# A minibinder against a DUF669 domain-containing protein

A phenylalanine at the very end of the chain was the most distinctive residue of the site on this target, a DUF669 domain-containing protein from the PVC group.

Target sequence: MTEKNTEAFGWDDPIEKGAEFMLLPEGTATFEVLKIERARKEMGKLGTCNVALLSLLVTSDETGESATFVENLPLHRKTQFKLFQFFSSIGMRQHGNDEPFVPNWGKVVGTTGACKIGIREWKGKDGEPHKSNEVVKYLDPPTEADVQNLSF

Starting minibinder, 70 residues: DPEDEEIKRKNREFLARLARLPPGERDEAIARYMKANREPLERFFAARGLGPEEGARALRVRFMRLAAAQ

Backbone model:
């Protein structure tokens, strides 16, 4: 297997419709993890901490349209519940198992899951209003029994 | 139950269309299908002991797995 820079393409390659920056409506969605980066950042009231920077391809259940989100997941005791939700949503942690765990960060890219998304408003330096999507909650995957029970 | 058989038939027809789509287009197609058939699908889920959200998530997984296996 060869490694390729799939972000670049040649002159004869087809141009595909890709993800664009767009604002998805609030509601349920699915996501795929495109990239994860480790950083150390100032996170407001949490202080300086390690942060997982997730790039997510998110598809709205309402519209079927997709957008790329960048989600910060601080490694901080006050916010670790969201990490717990995230790893459950991608199946790395079994639903209902509340035991502490150490995630396999190396296997996060390419995983998929469900989430609820919202719209966050904020003001820029000059007081200009801005809107962006955020992940409000990561959702547990369905059980195998539930999936198998929906035969057709 | 004729209604249950009808939604199963619609699910099979949709699966056939879904399998012919490029994988990257399947999530959007599923979302549109689920929206268009919300009420009969919710009854399909309820008959199997699943609420609307639980059923929708499980059916999405099932559609994606079956389409990939085609």
């Amino acid at each position: 297997m060869t490694e390729k820079n799939t972000e670049a393409f040649g002159w004869d390659d087809p141009i595909e419709k890709g993800a664009e920056f767009m604002l998805l409506p609030e509601g349920t969605a699915t996501f795929e993890v495109l990239k994860i980066e480790r950083a150390r950042k100032e996170m407001g009231k949490l202080g300086t901490c390690n942060v997982a920077l997730l790039s997510l391809l998110v598809t709205s259940d309402e519209t079927g349209e997709s957008a790329t989100f960048v989600e910060n997941l601080p490694l901080h005791r006050k916010t670790q519940f969201k990490l717990f939700q995230f790893f459950s949503s991608i199946g790395m942690r079994q639903h209902g198992n509340d035991e502490p765990f150490v995630p396999n960060w190396g296997k996060v890219v390419g995983t998929t899951g469900a989430c609820k998304i919202g719209i966050r408003e904020w003001k820029g330096k000059d007081g200009e209003p801005h809107k962006s999507n955020e992940v409000v909650k990561y959702l547990d995957p369905p059980t195998e029994a539930d999936v198998q029970n929906l035969s057709f | 139950d004729p209604e249950d058989e009808e939604i199963k038939r619609k699910n099979r027809e949709f699966l056939a269309r879904l399998a012919r789509l490029p994988p990257g287009e399947r999530d959007e197609a599923i979302a549109r299908y689920m929206k268009a058939n919300r009420e009969p699908l919710e009854r399909f889920f309820a008959a199997r002991g699943l609420g609307p959200e639980e059923g929708a998530r499980a059916l999405r997984v099932r559609f994606m797995r079956l389409a990939a296996a085609q």

All structures and binding outcomes here were computed, not measured. Each step mutated the baseline, the best binder so far, and its mutations were dropped unless noted.

In the starting model, binder helices 1 and 3 surrounded that phenylalanine, target Phe152. Helix 2 and the following loop covered target Leu150, while helix 3 formed salt bridges with target Asp61, Lys116 and Glu144.

## The target's strands and hydrophobic tail

Step 1, Asp27 to Pro, Ala56 to Arg and Arg57 to Trp, was expected to bind more strongly than the starting design. On helix 3, Trp57 traded a hydrogen bond to the backbone of target Asp140 for broad packing from Leu139 to Pro142 and against Gly113 and Ala114. Binder Pro27 and Arg56 only grazed the target. No mutation could be credited alone, and all three entered the baseline.

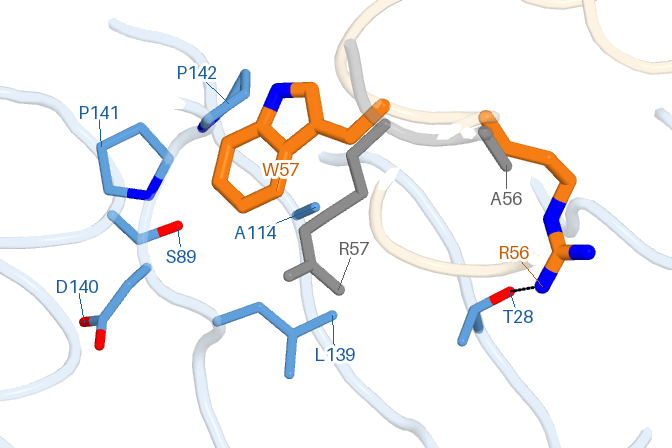
Arg57 to Trp and Ala56 to Arg near target Thr28, Leu139 and Asp140, with old side chains gray, new ones orange and target residues blue. Here and below, any dashes link polar atoms that lie close in one sampled model; the description keeps to bonds found in a majority of the models.

For step 2, Phe44 to Ala and Leu50 to Met, the computed verdict was reduced binding. Met50 kept the loop's contacts, but Ala44 no longer reached target Leu150, probably leaving that leucine less buried.

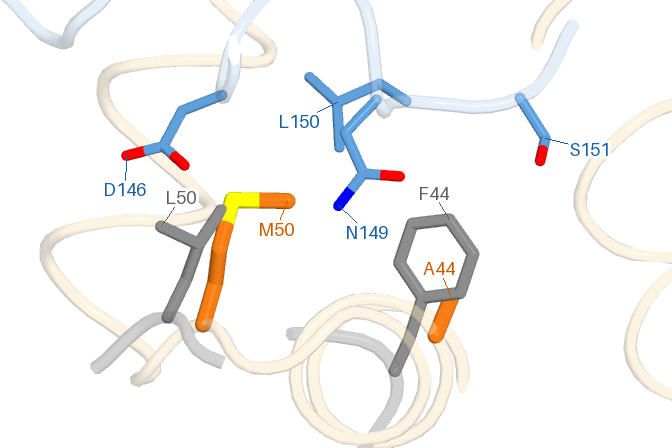
Leu50 to Met and Phe44 to Ala beside target Asp146 and Leu150.

In step 3, Asn11 to Ser, Lys35 to Arg and Trp57 to Arg had a roughly neutral influence on predicted binding. Ser11 and Arg35 kept their predecessors' partners. Arg57 gave up most of the ring's packing but regained the bond to target Asp140, possibly an even trade.

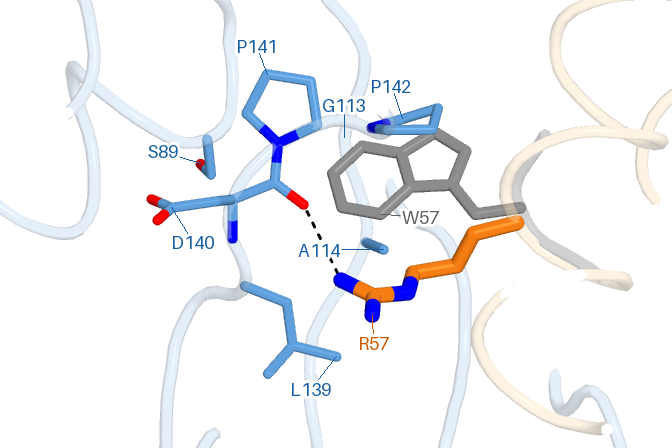
Trp57 to Arg beside target Ala114 and Asp140.

With Lys8 to His and Glu53 to Gln in step 4, modelled affinity fell below the baseline. His8 still touched target Phe152, whereas uncharged Gln53 lost the salt bridge to target Lys116. Either change could have contributed.

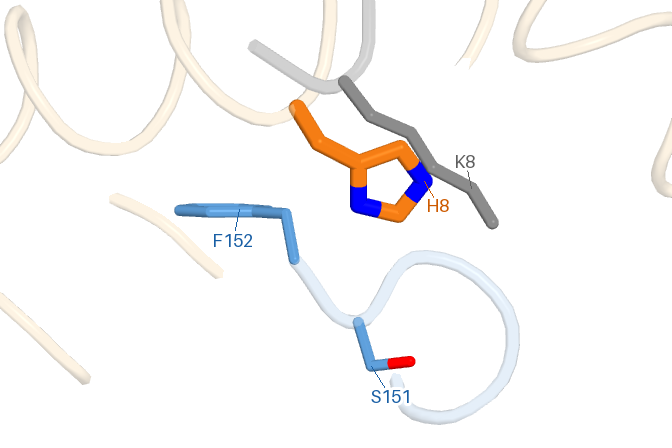
Lys8 to His beside target Ser151 and Phe152.

The step 5 variant, Arg12 to Ile, Phe45 to Met and Arg62 to Phe, was expected to bind more weakly. Met45 scarcely reached target Leu150, and Phe62 lay along the tail without arginine's hydrogen bond to target Gln148. As in step 2, removing a ring from beside the leucine may have hurt.

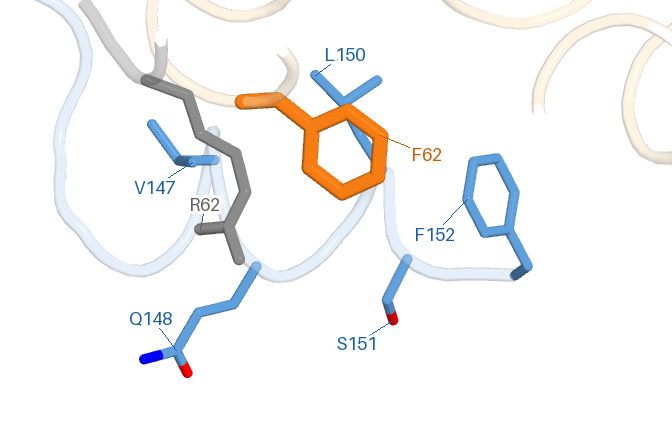
Arg62 to Phe near target Val147, Gln148 and Phe152.

For step 6, Phe45 to Asp and Glu53 to Lys, the prediction was greatly reduced binding. The binder could not be placed reliably, so contacts offered no explanation. A carboxylate beside target Leu150 and a positive charge facing target Lys116 were both plausible liabilities.

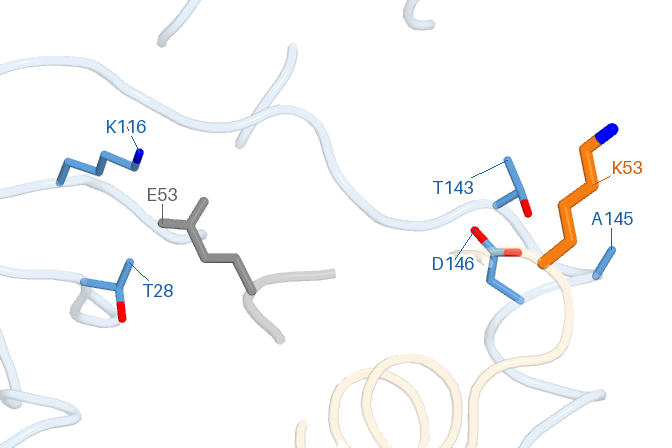
Glu53 to Lys, laid onto the earlier design's pose, near target Lys116 and Asp146.

## Helix 2 and the facing target loop

In step 7, Glu28 to Arg, Arg56 to His and Arg62 to Phe strongly disfavored modelled binding. Arg28 left target Thr59 and Ser66 and bonded to the backbone of Gly64 instead. His56 made no lasting contact, and Phe62 again lacked the bond to target Gln148. Binder Leu15 also came off target Phe152, suggesting a widespread disturbance.

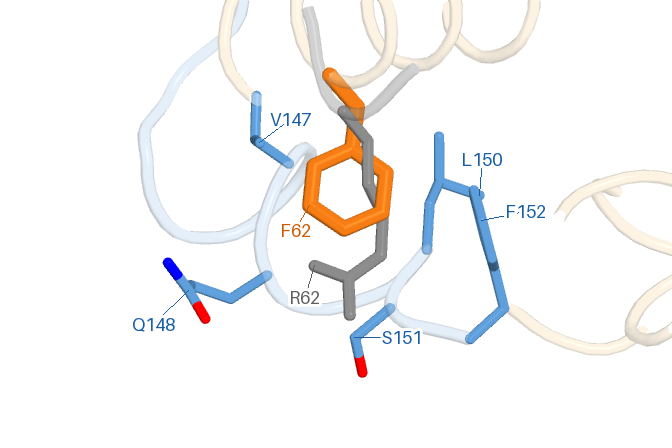
Arg62 to Phe beside target Gln148, Leu150 and Phe152.

With Ala31 to Val and Arg48 to Met in step 8, predicted affinity decreased. The larger Val31 pressed against target Asp61 and Gly64, while binder Glu28 lost its hydrogen bond to target Ser66. Met48 preserved the packing at the helix end but not the hydrogen bonds to target Asn149.

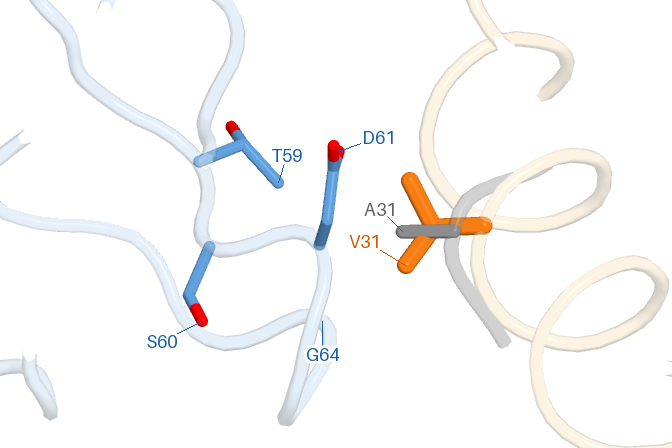
Ala31 to Val beside target Asp61 and Gly64.

The step 9 variant, Arg12 to Gly and Ala31 to Val, was expected to bind less well than the baseline. Gly12 had almost no hold on target Phe152. The bond from binder Glu28 to target Ser66 vanished again, hinting that bulk at position 31 displaced this stretch of helix.

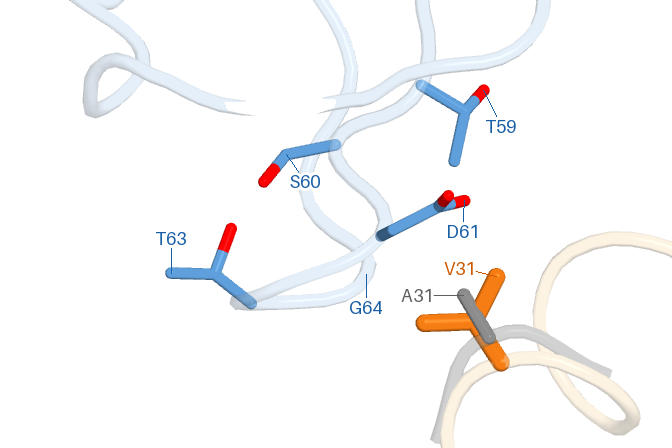
Ala31 to Val near target Asp61, Thr63 and Gly64.

## Helix 3 along the target's tail

For step 10, Trp57 to Arg and Arg62 to Leu, the computed verdict was improved binding. Arg57 recovered its bond to the backbone of target Asp140, and Leu62 sat against target Val147, Leu150 and Phe152. An aliphatic side chain plausibly suited that nonpolar patch better than arginine, though it was never tested alone. Both mutations joined the baseline.

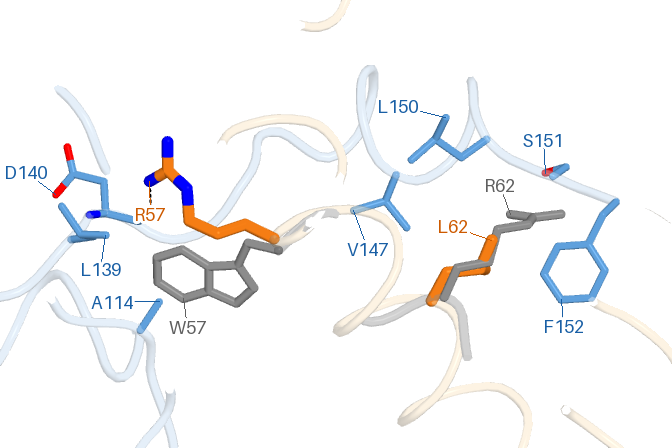
Trp57 to Arg and Arg62 to Leu with target Asp140, Val147, Leu150 and Phe152.

In step 11, Phe44 to Leu and Leu59 to Trp heavily disfavored predicted binding. No trustworthy arrangement emerged, so the cause remained uncertain. Tryptophan may have been too large for the space beside target Phe152, while Leu44 offered less surface to target Leu150.

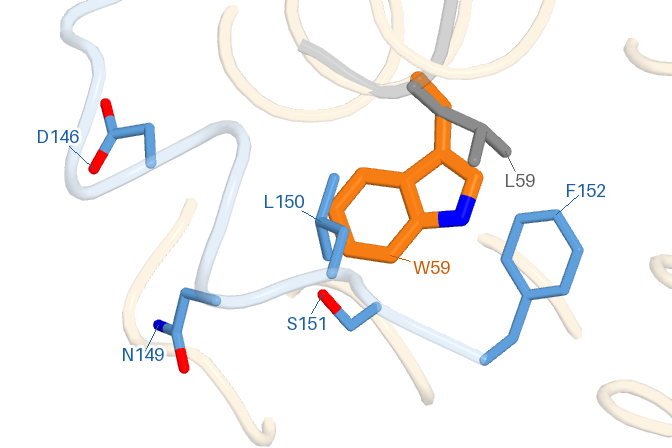
Leu59 to Trp, overlaid on the earlier design's pose, near target Leu150 and Phe152.

With Glu28 to Gln and Val61 to Phe in step 12, modelled affinity roughly matched the baseline. Gln28 moved from target Ser66 to Gly64, and Phe61 met target Pro142 and Val147 as valine had. Binder Glu53 lost its salt bridge, perhaps offset by new packing of binder Pro27 and Arg60 against target Thr30 and Asp61.

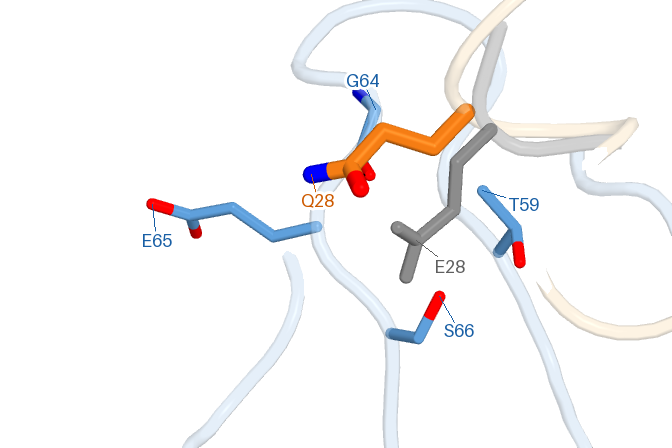
Glu28 to Gln beside target Thr59, Gly64 and Ser66.

## Around target Leu150

The step 13 variant, Phe44 to Trp, Phe45 to Tyr and Arg56 to Trp, was expected to bind more weakly. Both enlarged rings still covered target Leu150, and Trp56 bonded to target Asp61. However, binder Glu53 lost its salt bridge and Arg57 its packing, so the added bulk may have unseated helix 3.

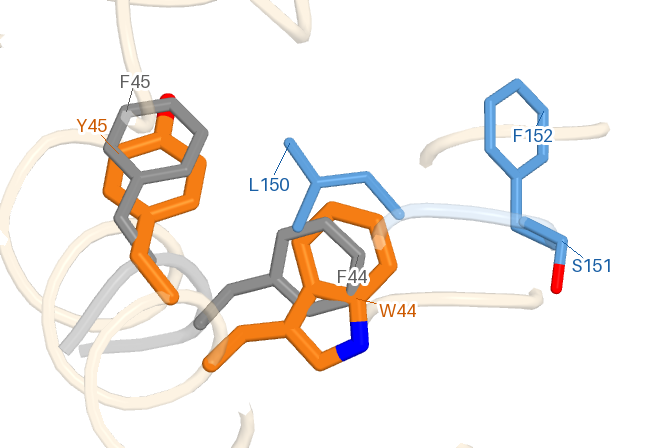
Phe44 to Trp and Phe45 to Tyr around target Leu150 and Phe152.

For step 14, Leu50 to Lys and Phe63 to Tyr, the prediction was sharply reduced binding. Tyr63 stayed on target Phe152, while Lys50 formed a salt bridge with target Asp146 but abandoned Leu150. The binder shifted, its Glu28 leaving target Thr59 and Ser66. The new charge pair apparently could not make up for these changes.

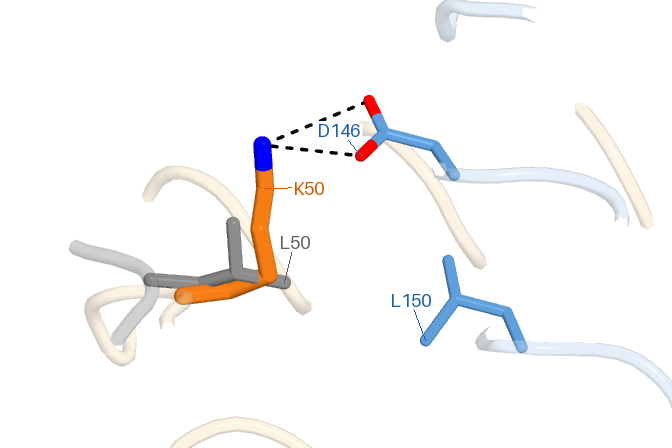
Leu50 to Lys beside target Asp146 and Leu150.

## The target's prolines and the edges of the site

In step 15, Asn11 to Leu, Val61 to Phe and Leu66 to Tyr disfavored computed binding. Leu11 and Tyr66 both touched target Phe152, and Phe61 extended to target Pro141, but binder Glu28 lost its partners. The contacts did not single out a cause.

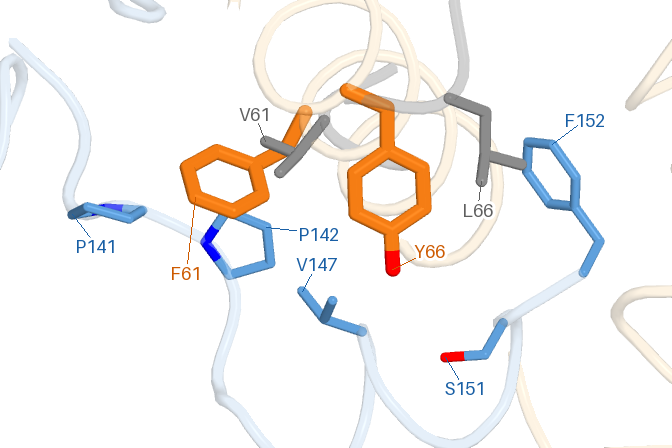
Val61 to Phe and Leu66 to Tyr near target Pro141, Pro142 and Phe152.

With Arg48 to His and Val61 to Phe in step 16, predicted affinity stayed near the baseline. His48 retained the packing and a hydrogen bond to the backbone of target Asn149, which methionine had not managed. Phe61 again reached target Pro141, and binder Glu28 lost its partners with no evident net cost.

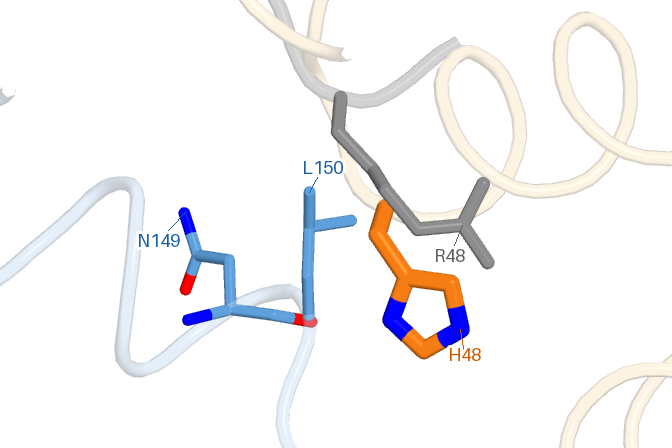
Arg48 to His beside target Asn149 and Leu150.

The step 17 variant, Asn11 to Leu, Glu28 to Gln and Val61 to Phe, was expected to bind on par with the baseline. It differed from step 12 only by Leu11, which rested against target Phe152 as asparagine had. Extra hydrophobicity there seemed to add little.

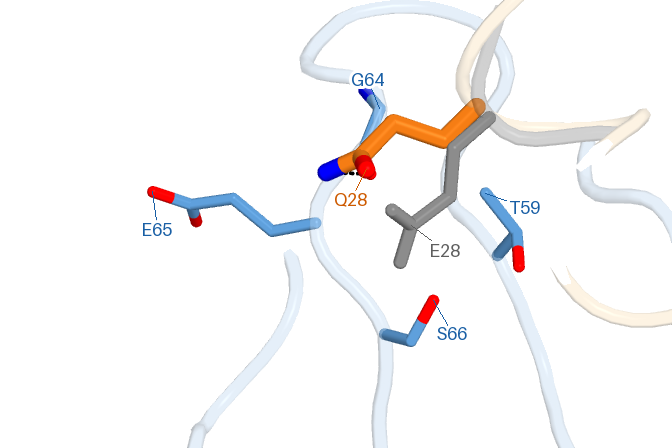
Glu28 to Gln near target Gly64 and Ser66.

For step 18, Glu28 to Gln, Val61 to Phe and Leu66 to Tyr, the modelled verdict was greatly reduced binding. Only Tyr66 separated it from the neutral step 12, isolating that mutation in this background. Tyrosine hydrogen-bonded to target Ser151 instead of covering Phe152. Since step 15 had declined even with that cover intact, the larger, more polar ring probably fitted less well than leucine.

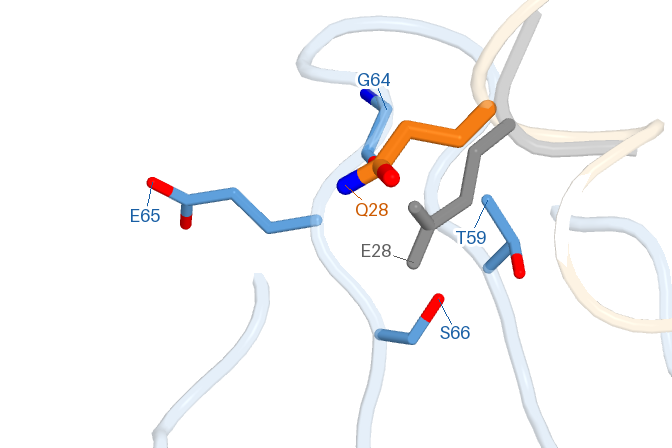
Glu28 to Gln with target Thr59, Gly64 and Ser66.

In step 19, Lys8 to Met, Ala31 to Lys and Arg57 to Trp strongly disfavored predicted binding. Met8 stayed on target Phe152, and Trp57 packed much as it had in step 1. Lys31 only brushed target Asp61, and binder Glu28 came off target Thr59 and Ser66, again suggesting little room at position 31.

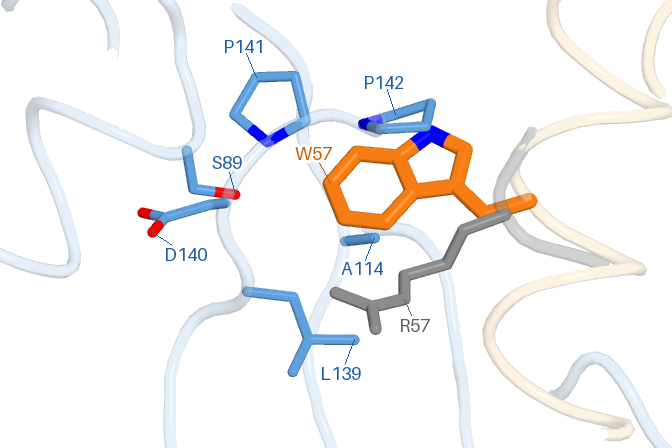
Arg57 to Trp beside target Ala114, Leu139 and Pro142.

## The whole interface

The best design came from step 10 and was predicted to bind far better than the start. It carried Asp27 to Pro, Ala56 to Arg and Arg62 to Leu, with position 57 back at arginine.

Final sequence: DPEDEEIKRKNREFLARLARLPPGERPEAIARYMKANREPLERFFAARGLGPEEGRRALRVLFMRLAAAQ

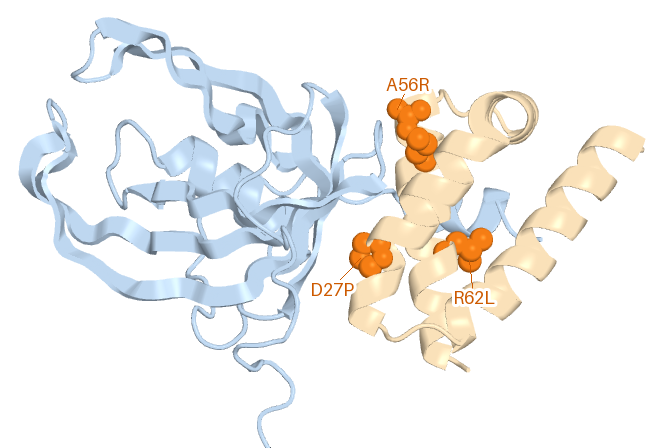
The final complex, with the target pale blue, the binder pale orange and side chains that differ from the start as orange spheres.

The predictions favored a close hydrophobic fit around the target's tail. Binder Phe44, Phe45 and Leu50 covered target Leu150, binder Leu15, Leu59, Phe63 and Leu66 surrounded target Phe152, and binder Leu62 spanned both. Polar side chains suited the rim, where binder Arg48 and Arg57 donated hydrogen bonds to the target backbone, and binder Glu53, Arg60 and Arg65 paired with target Lys116, Asp61 and Glu144. Binder positions 11 and 61 tolerated substitution.

The clearest thing to avoid was tyrosine at binder position 66. On the less direct evidence of combined mutations, the predictions also favored keeping alanine at 31, phenylalanine at 44 and 45 and an acid at 53, and avoiding charge at 45 or 50 and large rings at 59 or 62.